# Designing a nanobody against a DUF3791 domain

A surface that mixes exposed aromatic rings with acids poses two problems at once: a binder must cover the rings without stranding the charges away from water. This site on a DUF3791 domain-containing protein from Bacteroidales is such a surface. F44, F48 and V51 lie in helices and F55 in a loop, with the acids E58, D59, E62 and D63 on one side and R47, Y67 and R70 on the other, if the sequence is read outward from F55.

Target sequence: MKTEPDIKDKVAYIIAVISEFAAAHSLTPSQAYRYLDRFKGIDFVNRFYNVEHTFSFEDVIEDLTAYCHRKGGALI

Starting nanobody: QVQLQESGGGLVQPGGSLRLSCTASESLDIFKAVGWYRQISGKERELVARIRNRGGKTDYSDSVKGRFTITRDNTKNTVYLQMNSLKRGDTAVYYCNALLFNDEYAAHIWGQGTQVTVSS

In silico complex, binder last:
Amino acid sequence: MKTEPDIKDKVAYIIAVISEFAAAHSLTPSQAYRYLDRFKGIDFVNRFYNVEHTFSFEDVIEDLTAYCHRKGGALI
Amino acid sequence: QVQLQESGGGLVQPGGSLRLSCTASESLDIFKAVGWYRQISGKERELVARIRNRGGKTDYSDSVKGRFTITRDNTKNTVYLQMNSLKRGDTAVYYCNALLFNDEYAAHIWGQGTQVTVSS
Repeated sequence: MKTEPDIKDKVAYIIAVISEFAAAHSLTPSQAYRYLDRFKGIDFVNRFYNVEHTFSFEDVIEDLTAYCHRKGGALI
Repeated sequence: QVQLQESGGGLVQPGGSLRLSCTASESLDIFKAVGWYRQISGKERELVARIRNRGGKTDYSDSVKGRFTITRDNTKNTVYLQMNSLKRGDTAVYYCNALLFNDEYAAHIWGQGTQVTVSS
């Protein structure tokens, strides 16, 4: 079953991804947000929402970690 | 230029089994995921089963868990869907799907579809 995303669903998803990223990398949510914003991770999740939200958070965090690393971030 | 070729659809009685095959024109390793969607008449296309490149992890829709099994054979660039205990509600066109995904774009590649009909 497939629904078109709305802004509220996308925003809630991005907040959840930030929280999961923080947990995965032992960061506070604030630290995770700043890191993801700086290294284009928020942009990545926003652009690819339709793909990423169909996968587990584990998969999404792996994608996001690798993407931010390619953008200059130190986390691996 | 990537092409997917499906086979194995057909007519089967309730409780029966079918195996679908999908062969890609490229190595399966270039895809984030390969799997099967279906379109039941009058409804939107829905995911049935997907196998991910990372670790070979699988996803199943709740409606097929325990009855359908997705596997892949990388040496043949082929993904299989074993469908057991088929029900009338499984009648649909089944589409193979491969997901190309990188930093810049996402693209779904679709097969032409194969009809599965469950009827007595």

Every structure and binding outcome here was computed, and nothing was measured. Residues are numbered sequentially along each chain, not by an antibody scheme.

In the starting model, the binder's K32, R52, R54 and K57 paired with target acids, R50 held the target's T54, and L99, F101 and A106 covered hydrophobic side chains. Each step mutated the parent sequence, meaning the best design up to that point.

## The contacts at F55 and F48

Step 1 introduced A33L in CDR1, and the complex was predicted to form far less readily. The binder's A33 had only grazed the target's F55, and the leucine variant found no reliable docking position. The small side chain probably occupied a space too tight for a branched one.

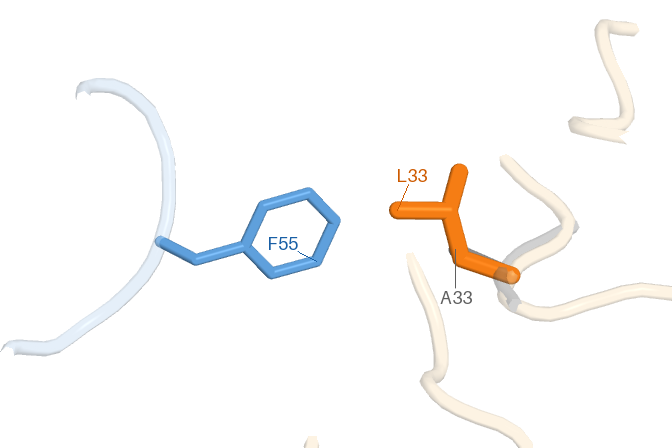
A33L beside the target's F55, overlaid on the parent's pose, with the old side chain gray, the new one orange and target residues blue. These views use one predicted model apiece and draw its polar contacts as dashes; the text goes by what most predictions agree on, which may be fewer bonds.

In step 2, A106N in CDR3 made the modelled binder far less sticky. The alanine had rested against the target's F48, and with asparagine no convincing complex emerged. A larger, polar amide may have been hard to accommodate against that ring.

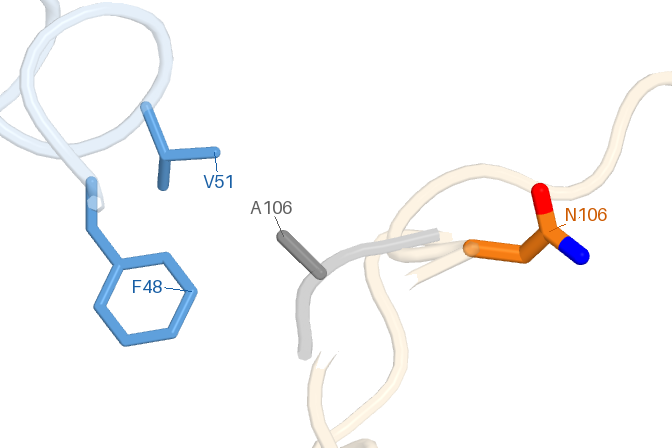
A106N near the target's F48 and V51, overlaid on the parent's pose.

Step 3 combined K32R, R50S and Y105F, and in simulations this variant bound far less favorably than the parent. The binder's K32 had lain against the target's F55 and formed a salt bridge with D63. R50 had also touched F55 while hydrogen-bonding to T54, including its backbone, whereas Y105 only brushed F48. The variant had no trustworthy pose. Serine's short reach was a plausible cause, but the mutations could not be separated.

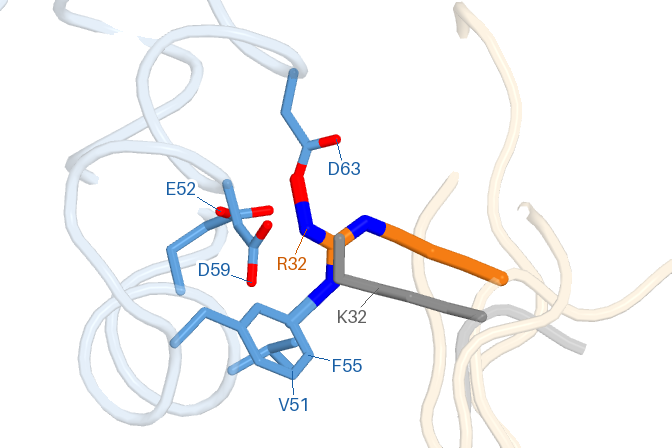
K32R with the target's V51, E52, F55, D59 and D63.

With R50N, N102P and E104Y in step 4, predicted affinity sank far below the parent's, and the binder's placement became uncertain. Its R50 had gripped the target's T54, while N102 and E104 had skimmed F48, the latter also R47. Shortening position 50 or constraining CDR3 with proline could each have contributed.

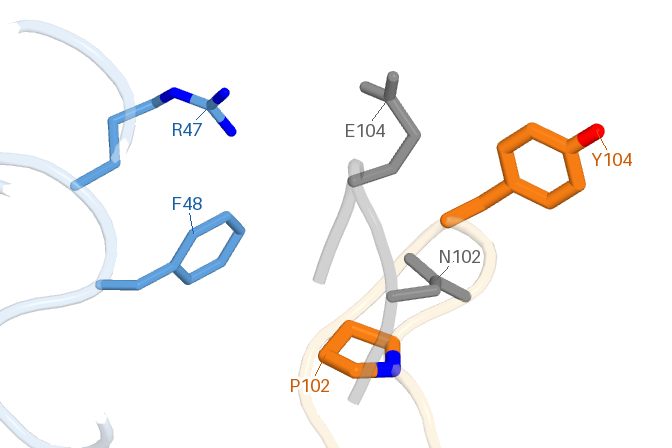
E104Y and N102P near the target's R47 and F48, overlaid on the parent's pose.

## The acidic patch and the CDR3 loop

Step 5 made G55R in CDR2, and the complex was expected to form about as readily as before, so the parent was retained. The glycine had made no steady contact, while the arginine formed a salt bridge with the target's E62. The binder's R54 already paired with that acid, and a second partner may have barely repaid the cost of shedding water.

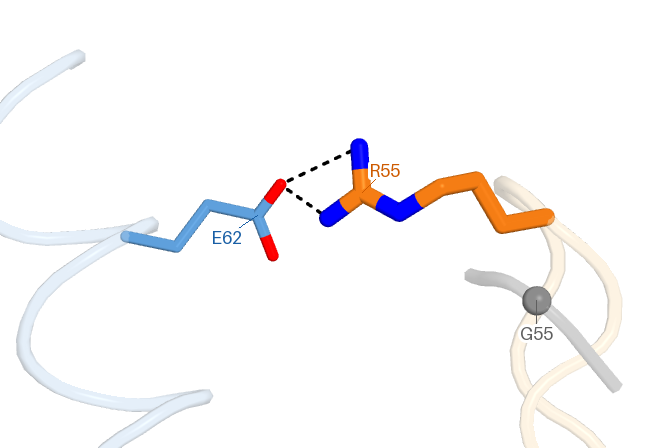
G55R with the target's E62.

In step 6, I30S, F101M and Y105T left the modelled binder about as sticky as the parent, and were not kept. Position 30 made no steady contact with either side chain, and position 105 still just grazed the target's F48. The binder's F101 had packed against F44, F48, V51 and E52, and methionine kept all but V51. A flexible hydrophobic chain apparently could stand in for the ring.

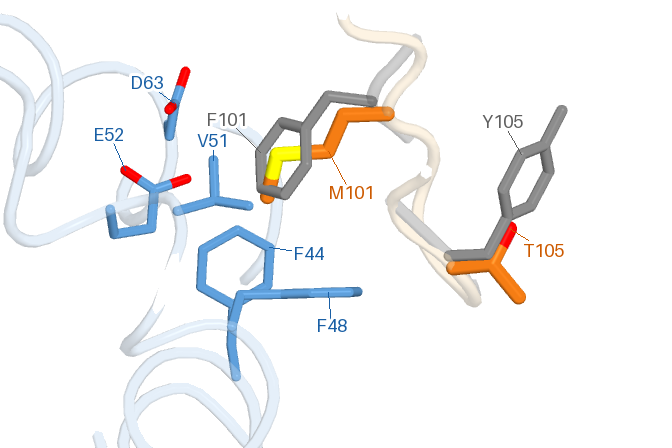
F101M and Y105T with the target's F44, F48, V51, E52 and D63.

Step 7 brought K32R, A33D and R52E, which bound far less favorably in simulations and gave no dependable pose. The binder's K32 and R52 had paired with the target's D63 and D59, respectively, and all three original residues had been near F55. Adding acids beside an aromatic ring and an acidic patch probably invited desolvation costs and repulsion, although no single mutation could be blamed.

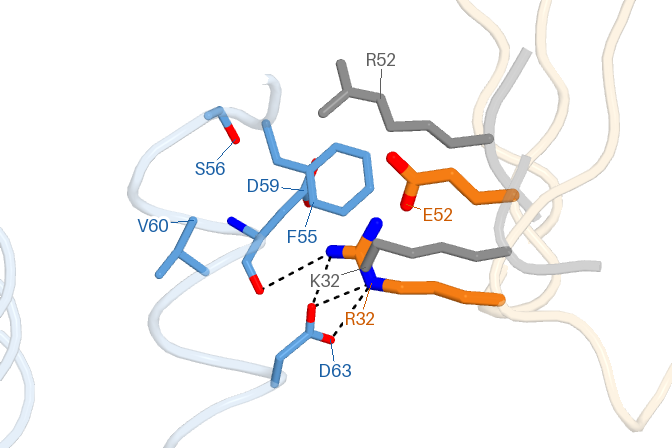
K32R and R52E with the target's F55, S56, D59, V60 and D63.

After N102P, E104K and Y105A in step 8, predicted affinity fell far below the parent's. All three original residues had only glancing contact with the target's F48, yet the variant could not be placed with confidence. Proline may have distorted the loop, or lysine may have been repelled by the target's R47, which E104 had bordered.

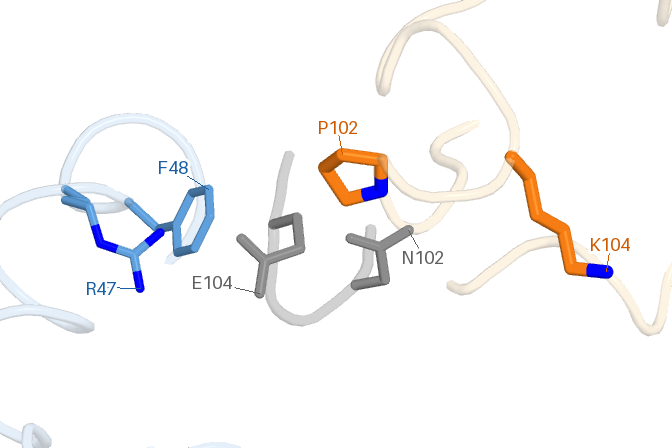
N102P and E104K near the target's R47 and F48, overlaid on the parent's pose.

## CDR2 and the rims of the aromatic patch

Step 9 introduced R52L, and the complex was predicted to form more readily. The binder's arginine had packed against the target's F55 and D59 and formed a salt bridge with that aspartate. Leucine gave up the bridge but kept the contact with F55, and the binder's K57 gained a hydrogen bond to the target's S56. A compact hydrocarbon may have covered the ring at less cost than a partly buried charge. This variant became the parent sequence.

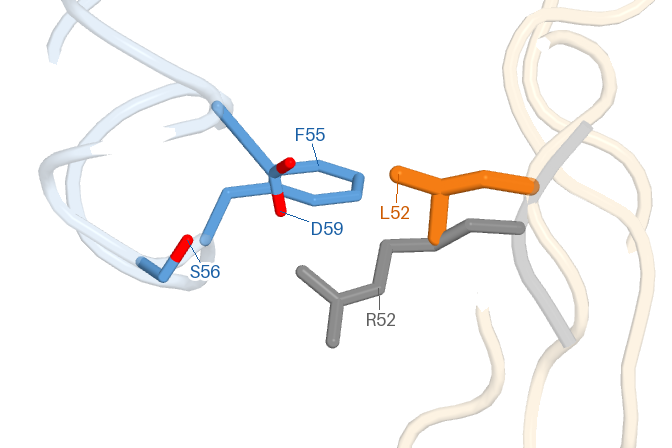
R52L with the target's F55, S56 and D59.

In step 10, A106S rendered the modelled binder neither noticeably more nor less sticky, and alanine stayed. Firm packing on the target's F48 gave way to light contact with F48 and V51. Since serine was tolerated and asparagine was not, size probably mattered more here than polarity.

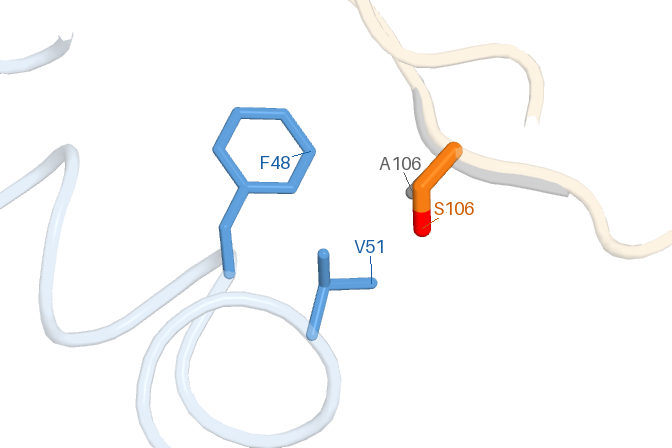
A106S with the target's F48 and V51.

Step 11 combined A33L, N102S and Y105D, and the variant bound far less favorably in simulations, without a reliable pose. In this parent, the binder's A33 sat firmly against the target's F55, while N102 and Y105 only skirted F48. A33L had been very damaging alone and might have sufficed again, leaving the other mutations unjudged.

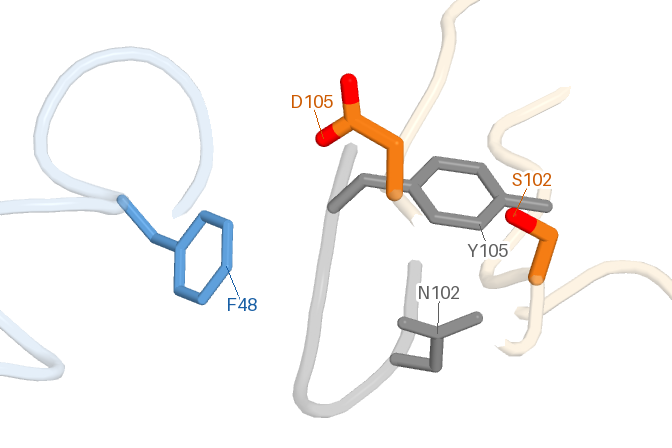
Y105D and N102S near the target's F48, overlaid on the parent's pose.

With D59G on the binder in step 12, predicted affinity dropped below the parent's. The binder's D59 had sat close to the target's own D59, and glycine made no steady contact. Removing a like charge would ordinarily help, so the contacts did not explain the loss. Glycine may have loosened the binder's backbone.

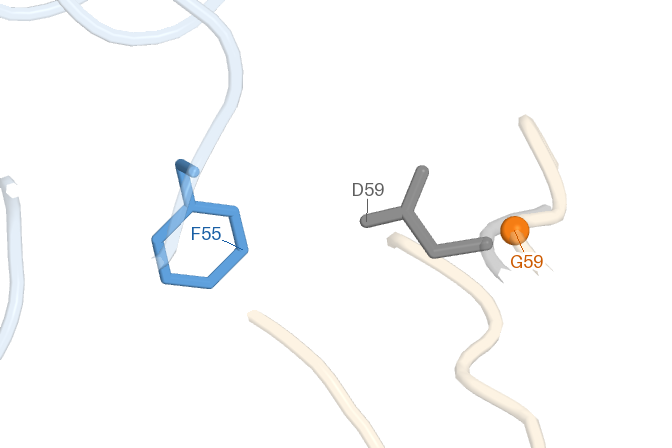
The binder's D59G with the target's F55.

Step 13 made R50K, and the complex was expected to form less readily. Lysine kept the packing on the target's F55 and the hydrogen bond to T54's backbone, but lost the other hydrogen bond to T54. A salt bridge gained between the binder's K57 and the target's E58 did not compensate. Arginine's branched, multi-donor tip seemed to matter beyond its charge.

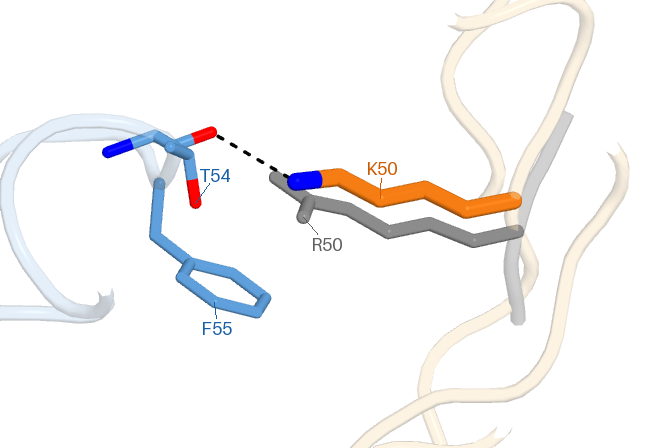
R50K with the target's T54 and F55.

## CDR3 along F48 and CDR2 over F55

In step 14, Y105F left the binder's predicted stickiness about unchanged and was not adopted. Both rings only brushed the target's F48, suggesting that the tyrosine hydroxyl contributed little.

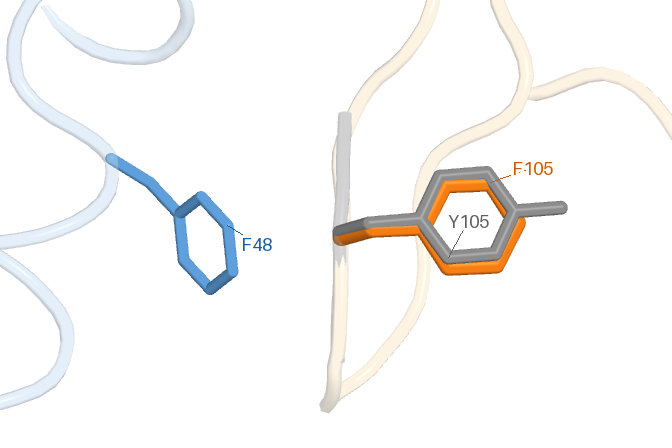
Y105F with the target's F48.

Step 15 introduced R50Y, L52W and E104V, which bound far less favorably in simulations and produced no credible pose. The binder's R50 and L52 had both covered the target's F55, and E104 had lain at the fringe of R47 and F48. Two bulky rings may have crowded F55 while disrupting the hydrogen bonds to T54, though the mutations were not tested separately.

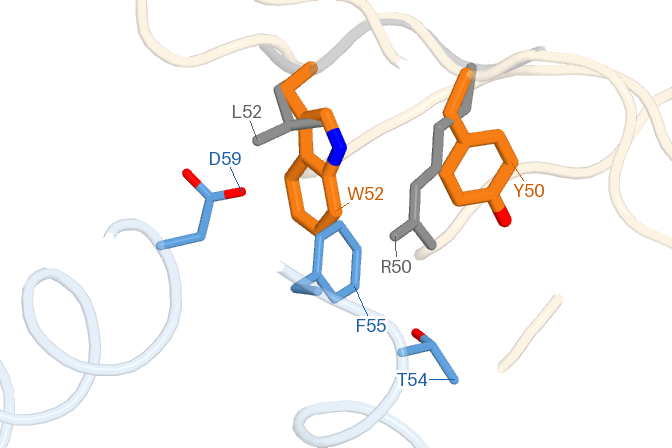
L52W and R50Y near the target's T54, F55 and D59, overlaid on the parent's pose.

With F101M, N102T and A107V in step 16, predicted affinity rose above the parent's, and all three were carried forward. The binder's M101 again packed against the target's F44, F48 and E52 without the old contact to V51. T102 grazed F48 as asparagine had, and position 107 still had no steady contact. Elsewhere, the binder's K57 gained packing on the target's D59. These contacts did not clearly explain the gain. The two beta-branched residues may have steadied CDR3, but no mutation could be credited alone.

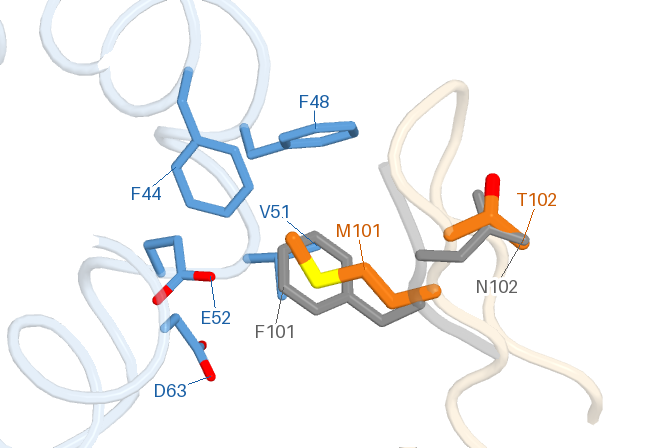
F101M and N102T with the target's F44, F48, V51, E52 and D63.

Step 17 made E104D, and the complex was predicted to form about as readily, so glutamate remained. Either acid only skimmed the target's R47 and F48, and side-chain length seemed unimportant there.

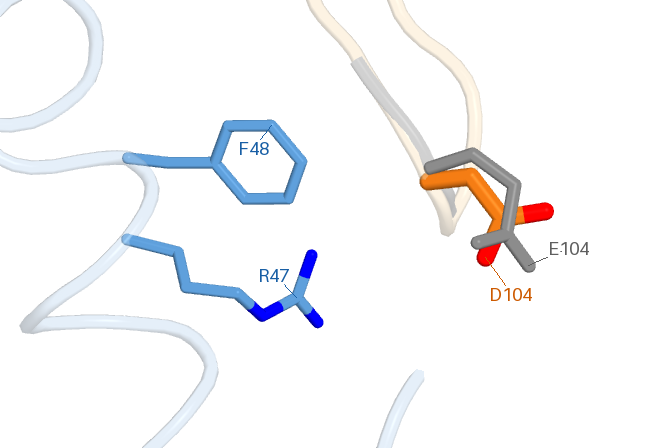
E104D with the target's R47 and F48.

## What the target wants

The best design came from step 16 and carried R52L, F101M, N102T and A107V. It was predicted to bind far better than the starting nanobody, with moderate confidence in the modelled interface.

Final sequence: QVQLQESGGGLVQPGGSLRLSCTASESLDIFKAVGWYRQISGKERELVARILNRGGKTDYSDSVKGRFTITRDNTKNTVYLQMNSLKRGDTAVYYCNALLMTDEYAVHIWGQGTQVTVSS

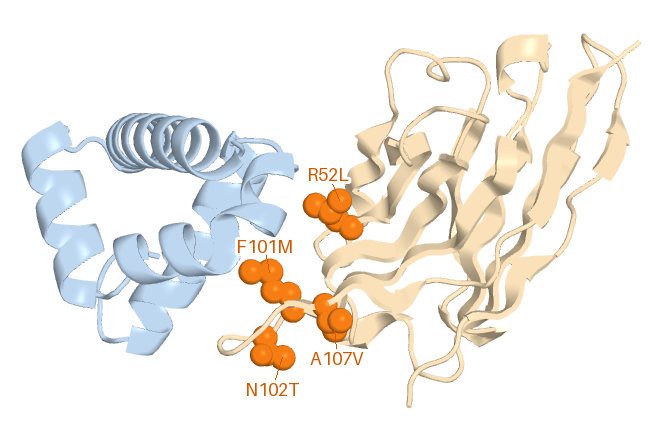
The whole final complex, with the target pale blue, the binder pale orange and side chains that differ from the start as orange spheres.

The predictions favored a close-fitting cover for the target's F55, made from the binder's K32, a small A33, R50, an aliphatic L52 and L99. Arginine was preferred at position 50, where it also hydrogen-bonded to the target's T54. Against the target's F44 and F48, the models favored a hydrophobic methionine or phenylalanine at binder position 101, with a small alanine or serine at 106 beside F48.

Charges lined this core in the final model. The binder's K32, R54 and K57 paired with the target's D63, E62 and D59, while its D103 paired with R70, packed against Y67 and made a backbone hydrogen bond to R47. These contacts were not probed individually, and another salt bridge was no guarantee of improvement.

The predictions argued against bulk at binder positions 33 and 106, replacing R50, and glycine at 59. Proline at 102 and acids at 33 and 52 also looked risky, although they appeared only in combination with other mutations.